Nanobody mutations against a Lokiarchaeota Sm domain-containing protein

The target is an Sm domain-containing protein from Candidatus Lokiarchaeota.

Target sequence: MPPSHDPIATLGTSLGKQVIIKCKRHKTFTGILKSFNTHLNVLLEDVSYAFFERSTEEENAALIEKSENFDRIVLRGDSIVFIGLK

Starting nanobody, numbered sequentially along the chain: QVQLQESGGGLVQAGGSLRLSCAASGRTFSDYIMGWFRKAPGKEREFVAAISSSGGSTYYADSVKGRFAFSRDNAKNTVYLQMNSLKPEDTAVYYCVASNLIVGPPEYLAYVGYWGQGTQVTVSS

Co-folded model of the target and the binder:
């Protein structure tokens, strides 16, 4: 169970604010919460996307964090692990 | 932004009780979901309890349900964890967390927010 009394209402009060959204497979999105629906499909603006990539093909290659930017992105609710206010 | 200070830990015999406190300094205590996590040697950190920002909803790990009671006093910027019927397996360092989590399972409270320094609870048999 989520600890919030009403997570949809709480998400509604976060419209226009910067949020951090963790998705499956260690993908992280930071951006302005523009809209959402009751299935937690989320529209973000001014998005910073962070992920991990191997530095080389070698078997002991370190993971390095990389980032990309998007003007807008839609995240599907079924890919979301958590949403927090940044 | 917010600083958390736990207190109330100590040594207690099995079956005993302790009350942990976590005092917050900062402007926006009442905006946070508060949580307790614990870390025992050789084990991963474990979610213990969470309380909504208003105090109207509480959530407990199955291992402590019915024995622990979590409450908050927003006027005093303090939360309390009443721990009853303590068992040796409750031995751990207990951490208070103030969280900005909106959606997600309670174990993720600690990933978006602020931590206290921890207080040791030791339950002897």
């Amino acid at each position: 169970m989520p600890p919030s009394h009403d997570p949809i209402a709480t998400l509604g009060t976060s419209l226009g604010k910067q949020v951090i959204i963790k998705c499956k497979r260690h993908k992280t999105f930071t951006g302005i919460l523009k809209s959402f629906n009751t299935h937690l499909n989320v529209l973000l603006e001014d998005v910073s996307y962070a992920f991990f990539e191997r530095s080389t093909e070698e078997e002991n290659a370190a993971l390095i964090e990389k980032s990309e930017n998007f003007d807008r992105i839609v995240l599907r609710g079924d890919s979301i692990v958590f949403i927090g206010l940044k | 932004q917010v600083q958390l200070q736990e207190s109330g830990g100590g040594l207690v015999q099995a079956g005993g009780s302790l009350r942990l406190s976590c005092a917050a300094s900062g402007r926006t205590f009442s905006d946070y979901i508060m949580g307790w996590f614990r870390k025992a040697p050789g084990k991963e950190r474990e979610f213990v309890a969470a309380i909504s920002s208003s105090g109207g909803s509480t959530y407990y790990a199955d291992s402590v349900k019915g024995r622990f009671a979590f409450s908050r006093d927003n006027a005093k910027n303090t939360v309390y964890l009443q721990m009853n019927s303590l068992k040796p397996e409750d031995t751990a360092v207990y951490y208070c967390v103030a969280s900005n989590l909106i959606v997600g399972p309670p174990e993720y409270l600690a990933y978006v927010g602020y931590w206290g320094q921890g207080t040791q609870v030791t339950v002897s048999s």

All structures and binding outcomes here come from computational prediction, with nothing measured.

The first variant is Val112→Ala, in the nanobody's CDR3, where the valine rests against target Ile20, Phe82 and Gly84. This is predicted to diminish binding, so the starting design remains the incumbent. The variant has no reliable modelled pose, but a plausible reading is that alanine, two methyl groups smaller, leaves a nonpolar patch on the target's strands poorly covered.

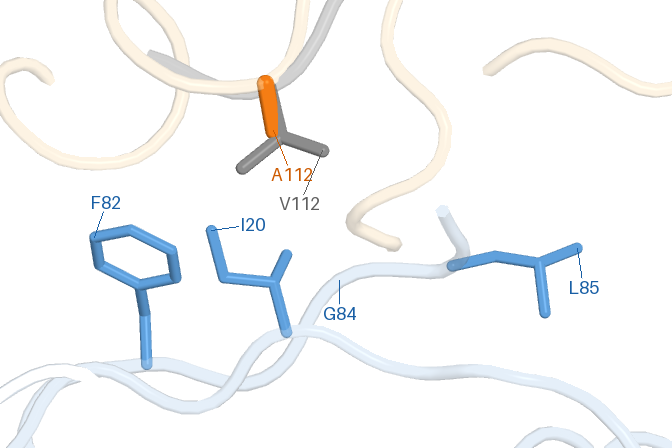
Val112→Ala overlaid on the earlier pose near target Ile20, Phe82, Gly84 and Leu85, with the old side chain gray, the new one orange and target residues blue. In every panel, a dashed line is a polar contact in that particular model; the text counts only contacts that most of the models share.

Tyr59→Phe removes a hydroxyl in CDR2. The tyrosine lies against target Met1, Pro2 and Pro3 and hydrogen bonds to the Pro2 backbone. Predicted binding is essentially unchanged, and the incumbent keeps its tyrosine. Phenylalanine holds on to Met1 and Pro3 while losing Pro2, which suggests that the hydrogen bond to this N-terminal loop is worth little.

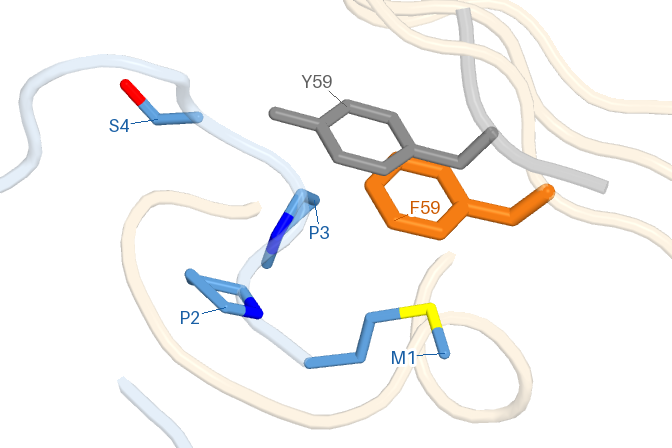
Tyr59→Phe beside target Met1, Pro2, Pro3 and Ser4.

Thr28→Ser/Pro106→Glu pairs a CDR1 threonine that has no consistent target contact with a CDR3 proline that touches target Met1. The result is a poorer predicted binder and is set aside. The model cannot place it with confidence. Losing the proline might loosen CDR3, and glutamate is a less natural partner for methionine, but the two mutations are not tested separately.

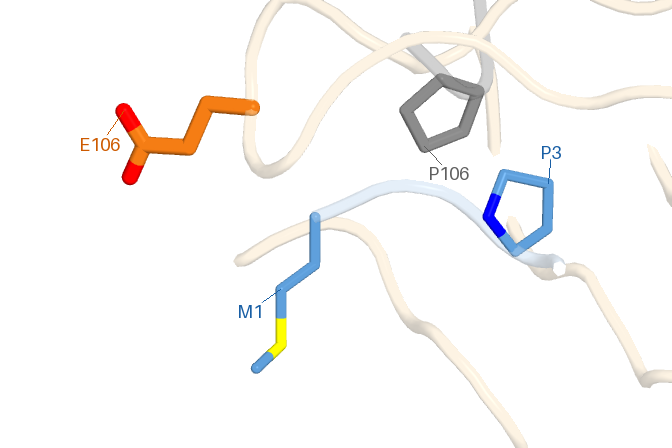
Pro106→Glu superimposed on the earlier pose, with target Met1 and Pro3.

Next is Tyr111→Glu, at a CDR3 position where the aromatic ring sits against target Phe82. The mutation is predicted to boost binding, and this variant becomes the incumbent. Glutamate still touches Phe82, presumably through its methylene groups, while the nanobody's Val112 loses its own contact with that residue. No new salt bridge or hydrogen bond appears, so the contacts do not explain the gain. Evidently the position does not need a ring.

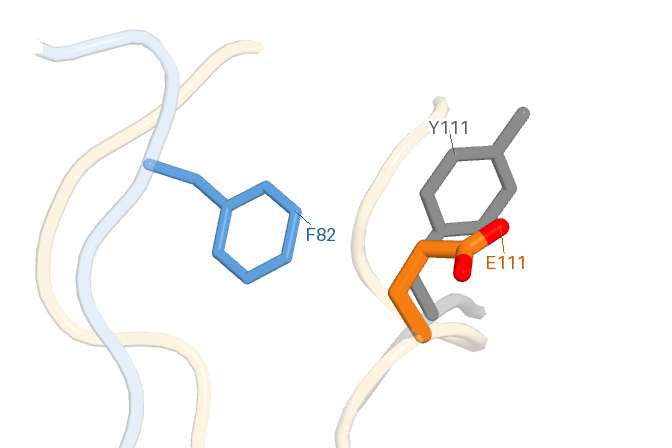
Tyr111→Glu next to target Phe82.

Val112→Ile adds a carbon to a CDR3 side chain whose partner in the incumbent is target Gly84. Predicted binding drops, the pose becomes uncertain, and valine stays. With both the smaller alanine and the larger isoleucine falling short, albeit in slightly different backgrounds, the likely explanation is a space that fits valine closely.

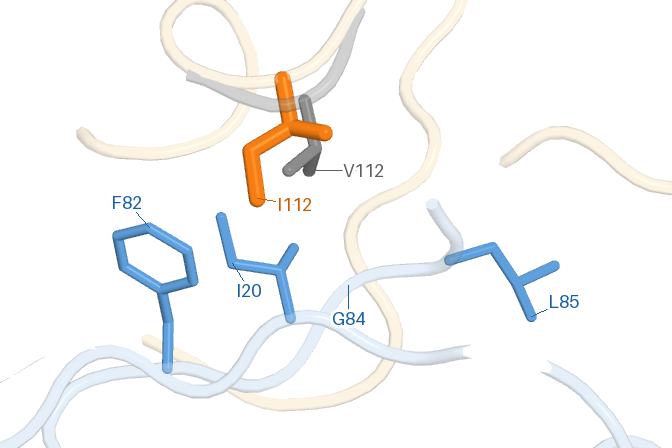
Val112→Ile with target Ile20, Phe82, Gly84 and Leu85.

In Ile33→Tyr/Tyr108→Arg, the CDR1 isoleucine starts out against target Pro3 and Ser4, and the CDR3 tyrosine against target Val81 and Phe82. This is a much poorer predicted binder and is discarded. There is no trustworthy pose to inspect. A bulky ring could crowd the target's N-terminal loop, and arginine would put a charge against two hydrophobic side chains, so either mutation or both could be responsible.

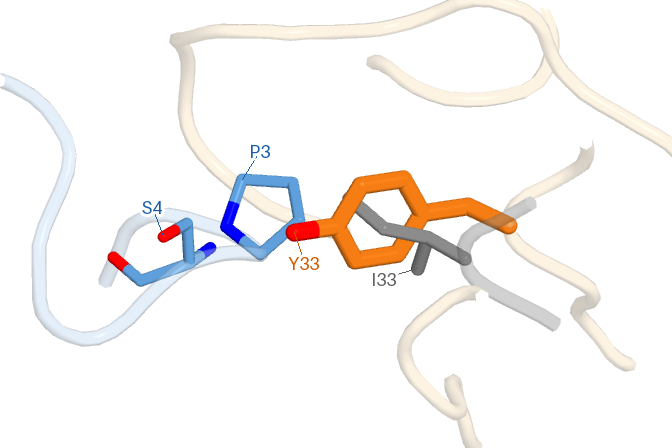
Ile33→Tyr near target Pro3 and Ser4.

Tyr59→Leu/Leu109→Ile alters two neighbours of target Pro3. Tyr59 in CDR2 touches that proline and target Met1 and hydrogen bonds to the target's Pro2 backbone, while Leu109 in CDR3 touches Pro3 alone. Together the mutations are predicted to diminish binding sharply, leaving the incumbent in place, and no dependable complex emerges. Since phenylalanine is tolerated at 59, the missing hydroxyl is an unlikely cause. Loss of the flat ring or the altered branching at 109 is more plausible, though this variant cannot tell them apart.

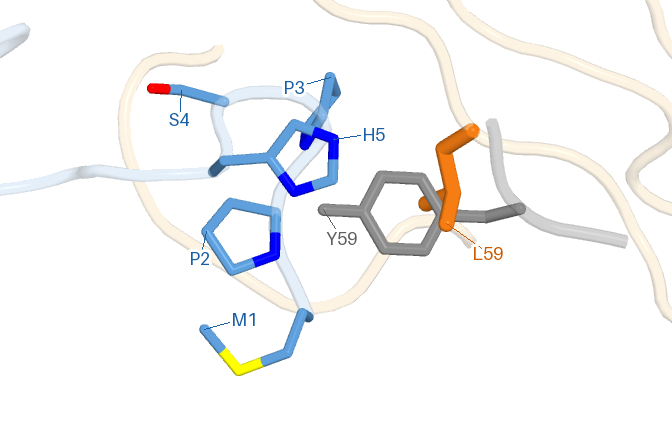
Tyr59→Leu alongside target Met1, Pro2, Pro3, Ser4 and His5.

Ser52→Asn/Leu109→Asp involves the same area. The CDR2 serine only grazes target Pro3 and His5, and the CDR3 leucine leans on Pro3. Predicted binding falls steeply, so neither mutation is kept, and the binding geometry is unresolved. Aspartate is costly to shield from water and offers little to a proline ring, which makes it a reasonable suspect. Still, both substitutions at 109 come with a second mutation, so the case for leucine is circumstantial.

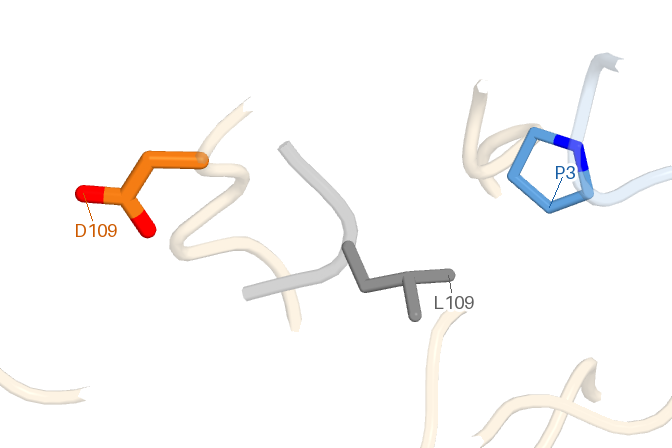
Leu109→Asp laid over the earlier pose beside target Pro3.

Asn100→Arg/Val103→Ile changes two CDR3 residues that form backbone-to-backbone hydrogen bonds with a target strand. Asn100 bonds to and rests against target Leu85, and Val103 bonds to target Ile83 while contacting both it and Leu40. The double mutant is a better predicted binder and takes over as the incumbent. All those interactions survive. Arg100 adds a hydrogen bond to the backbone of target Lys86, Ile103 reaches Pro7 on the target's helix, and the nanobody's Val112 regains target Phe82. Longer side chains seem to extend the interface without disturbing the strand pairing, though how the benefit divides between them is unknown.

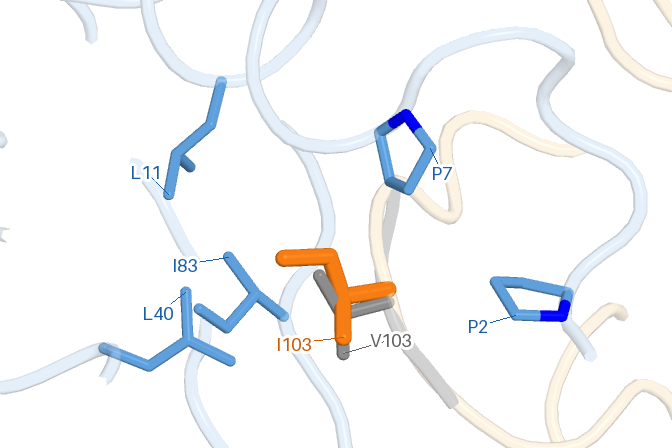
Val103→Ile among target Pro2, Pro7, Leu11, Leu40 and Ile83.

Ser53→Gly trims a CDR2 residue that makes no persistent contact with the target. It leaves predicted binding about where it was and is not adopted. Glycine makes no steady contact either, consistent with a position that contributes little to the interface.

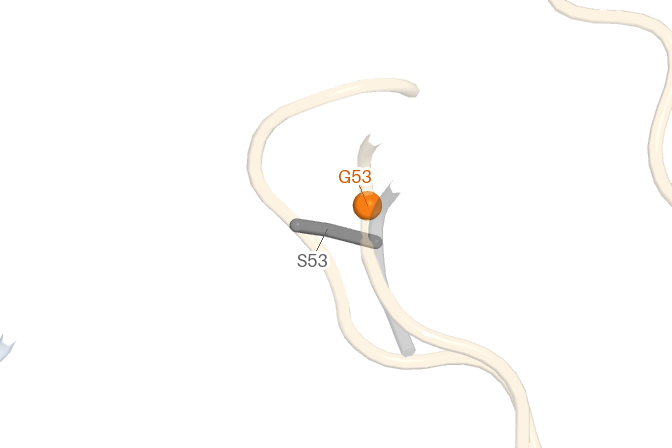
Ser53→Gly, with no target residue near enough to draw.

Arg100→Phe replaces the CDR3 arginine that lies against target Leu85, pairs with its backbone and hydrogen bonds to the backbone of target Lys86. A large loss of binding is predicted, and arginine is retained. The model finds no convincing arrangement for the complex. Losing the Lys86 bond is probably not the whole story, because asparagine lacks it too and still gives a defined pose. A rigid, nonpolar ring may simply suit this spot by the target's C-terminus less well than a flexible polar side chain.

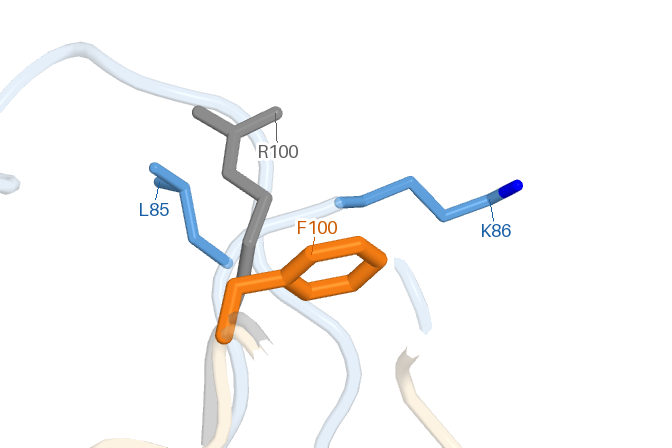
Arg100→Phe with target Leu85 and Lys86.

Arg100→Pro acts on the same residue, with its bonds to target Leu85 and Lys86. Here the variant is a far poorer predicted binder, has no secure pose and is dropped. Proline has no backbone NH and restricts the chain's angles, so it probably interferes with the strand pairing that both asparagine and arginine support.

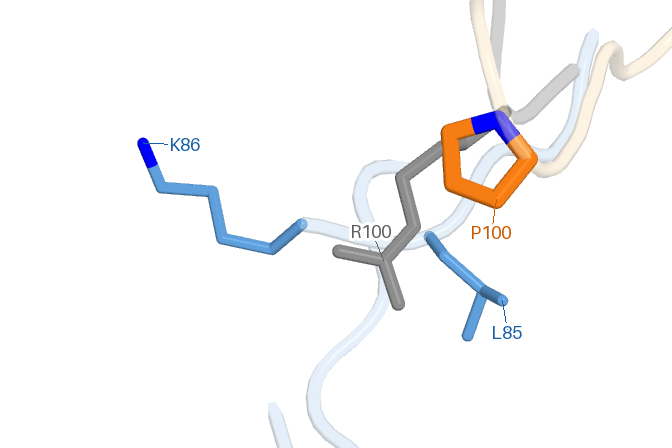
Arg100→Pro placed on the earlier pose by target Leu85 and Lys86.

One step along CDR3, Leu101→Asp changes a side chain that nestles against target Phe82. The mutation is predicted to diminish binding severely, and the incumbent stands. With no credible pose the reason is an inference, but a short carboxylate is a poor substitute for leucine against an aromatic ring, and aspartate also disfavors strand conformations. Glutamate does well beside the same Phe82 at position 111, so tolerance for charge seems to depend on exactly where it sits.

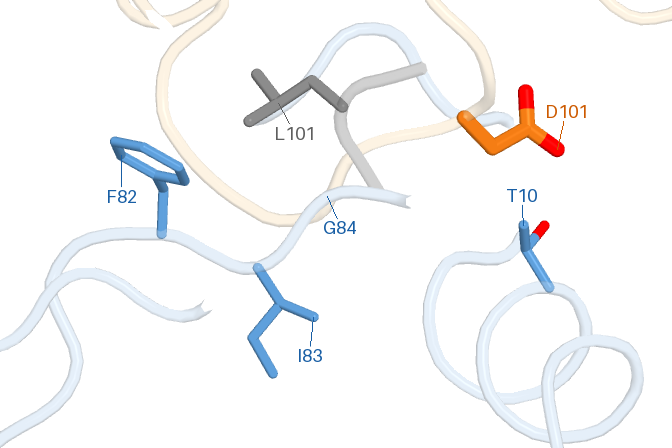
Leu101→Asp overlaid on the earlier pose near target Thr10, Phe82, Ile83 and Gly84.

Ala110→Gly removes a methyl group from a CDR3 residue with no regular target contact. This is predicted to boost binding, and the glycine is carried forward in a new incumbent. It has no regular contact either, so the interface offers no direct explanation. Extra backbone freedom might help the loop settle, but that is conjecture.

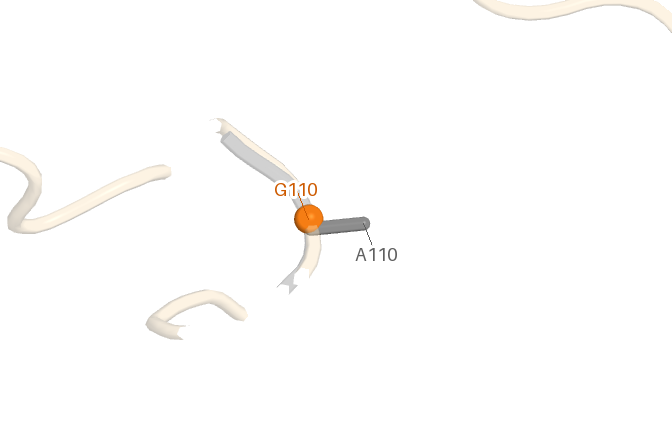
Ala110→Gly, with no target residue within drawing range.

Ala50→Asn/Ser52→Thr enlarges two CDR2 residues near target Pro3, which the alanine contacts and the serine just brushes. The prediction shows no real change in binding, so the incumbent is kept. Both new side chains touch Pro3 only lightly, while the nanobody's Leu101 and Leu109 pick up contacts with it. The packing around that proline seems able to redistribute at little net cost.

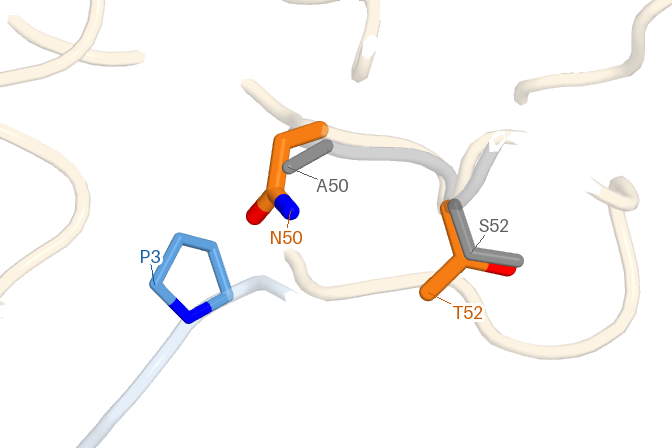
Ala50→Asn/Ser52→Thr around target Pro3.

Glu111→Thr shortens and neutralizes the CDR3 side chain lying against target Phe82. The threonine version is a poorer predicted binder, and glutamate stays. Threonine still touches Phe82, and the nanobody's Tyr59 even gains a contact with target Met1, so the contacts do not account for the decline. Tyrosine, glutamate and threonine all reach Phe82, which hints that glutamate's advantage lies in something else, perhaps its charge or its effect on the loop.

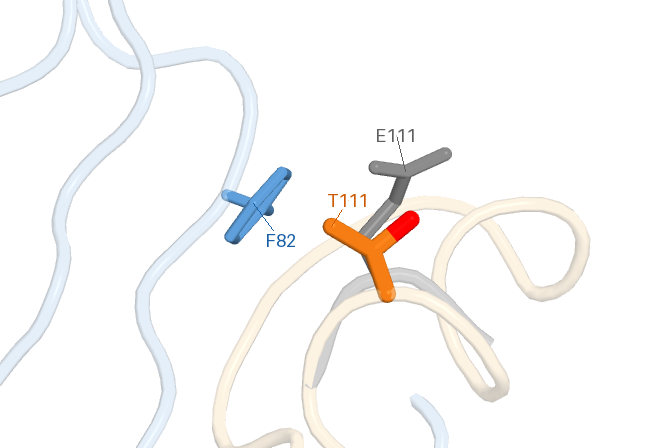
Glu111→Thr beside target Phe82.

Gly104→Ser adds a side chain at a CDR3 position that skims target Met1, Pro2, Val81 and Phe82. Predicted binding is greatly diminished and the variant is not kept. Its pose is undetermined. The glycine sits where the target's N-terminal loop approaches the strand, so there may be no room for a side chain, or CDR3 may need backbone angles that only glycine adopts easily.

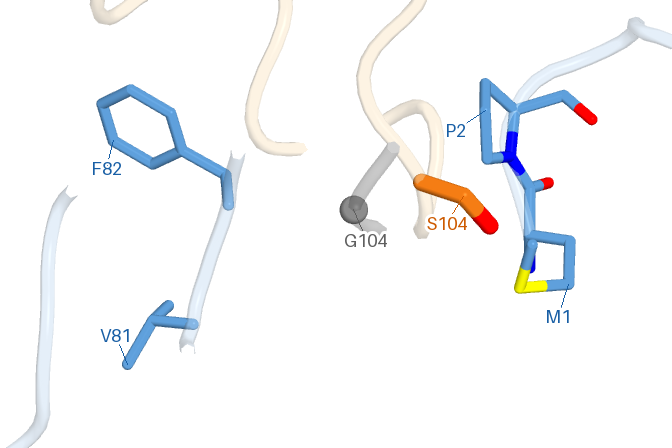
Gly104→Ser superimposed on the earlier pose with target Met1, Pro2, Val81 and Phe82.

Gly104→Ala/Glu111→Gly combines a mutation at that same glycine, close to target Met1, Pro2, Val81 and Phe82, with removal of the glutamate side chain touching Phe82. It is a much poorer predicted binder, cannot be positioned reliably and does not displace the incumbent. The result fits a need for glycine at 104, but threonine already shows that replacing Glu111 can be costly, so alanine cannot take all the blame.

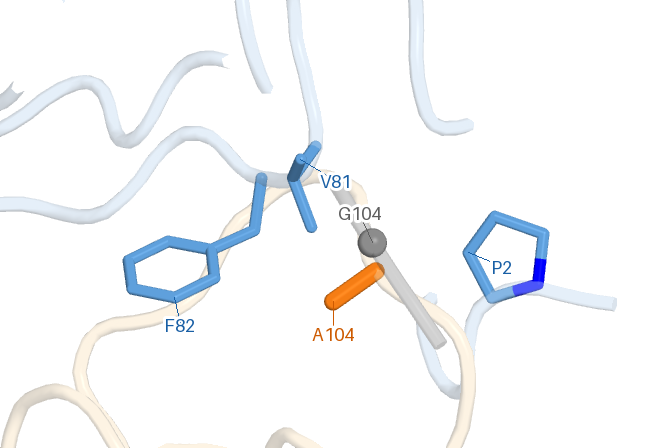
Gly104→Ala near target Pro2, Val81 and Phe82.

The best design overall therefore carries Asn100→Arg/Val103→Ile/Ala110→Gly/Tyr111→Glu, all in CDR3. It is a far better predicted binder than the starting nanobody, although confidence in its modelled interface is only moderate.

Final nanobody: QVQLQESGGGLVQAGGSLRLSCAASGRTFSDYIMGWFRKAPGKEREFVAAISSSGGSTYYADSVKGRFAFSRDNAKNTVYLQMNSLKPEDTAVYYCVASRLIIGPPEYLGEVGYWGQGTQVTVSS

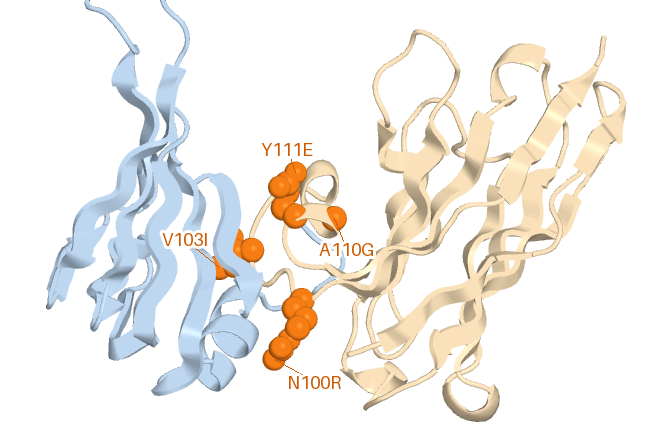
The whole final complex, with the target pale blue, the nanobody pale orange and side chains that differ from the start as orange spheres.

For this target, the predictions favor a CDR3 that pairs with the strand running from Val81 to Leu85 and covers the hydrophobic surface around it. Nanobody Arg100 bonds to the backbones of target Leu85 and Lys86, and nanobody Ile102 and Ile103 both bond to the backbone of target Ile83. Ile102, never varied here, also contacts target Thr10, Leu11, Ile83, Gly84 and Leu85, while Ile103 covers target Pro7, Leu11, Leu40 and Ile83. That points to a flexible polar side chain at 100 and branched hydrophobic ones at 102 and 103.

Around target Phe82, the favored nanobody residues are leucine at 101 and glutamate at 111, with Tyr108 also covering target Val81, though its role is never isolated. Valine appears to be the right size at 112, against target Ile20 and Gly84. Glycine is preferred at 104 and 110 despite making little or no contact. At target Pro3, nanobody Ile33 and Ala50 supply nonpolar contacts, and nearby CDR2 accepts some conservative changes without predicted gain.

The predictions argue against phenylalanine or proline at nanobody position 100, aspartate at 101, a side chain at 104, threonine at 111, and shrinking or enlarging Val112. Mutations at 33, 106, 108 and 109 also deserve caution, though the evidence there comes only from double mutants.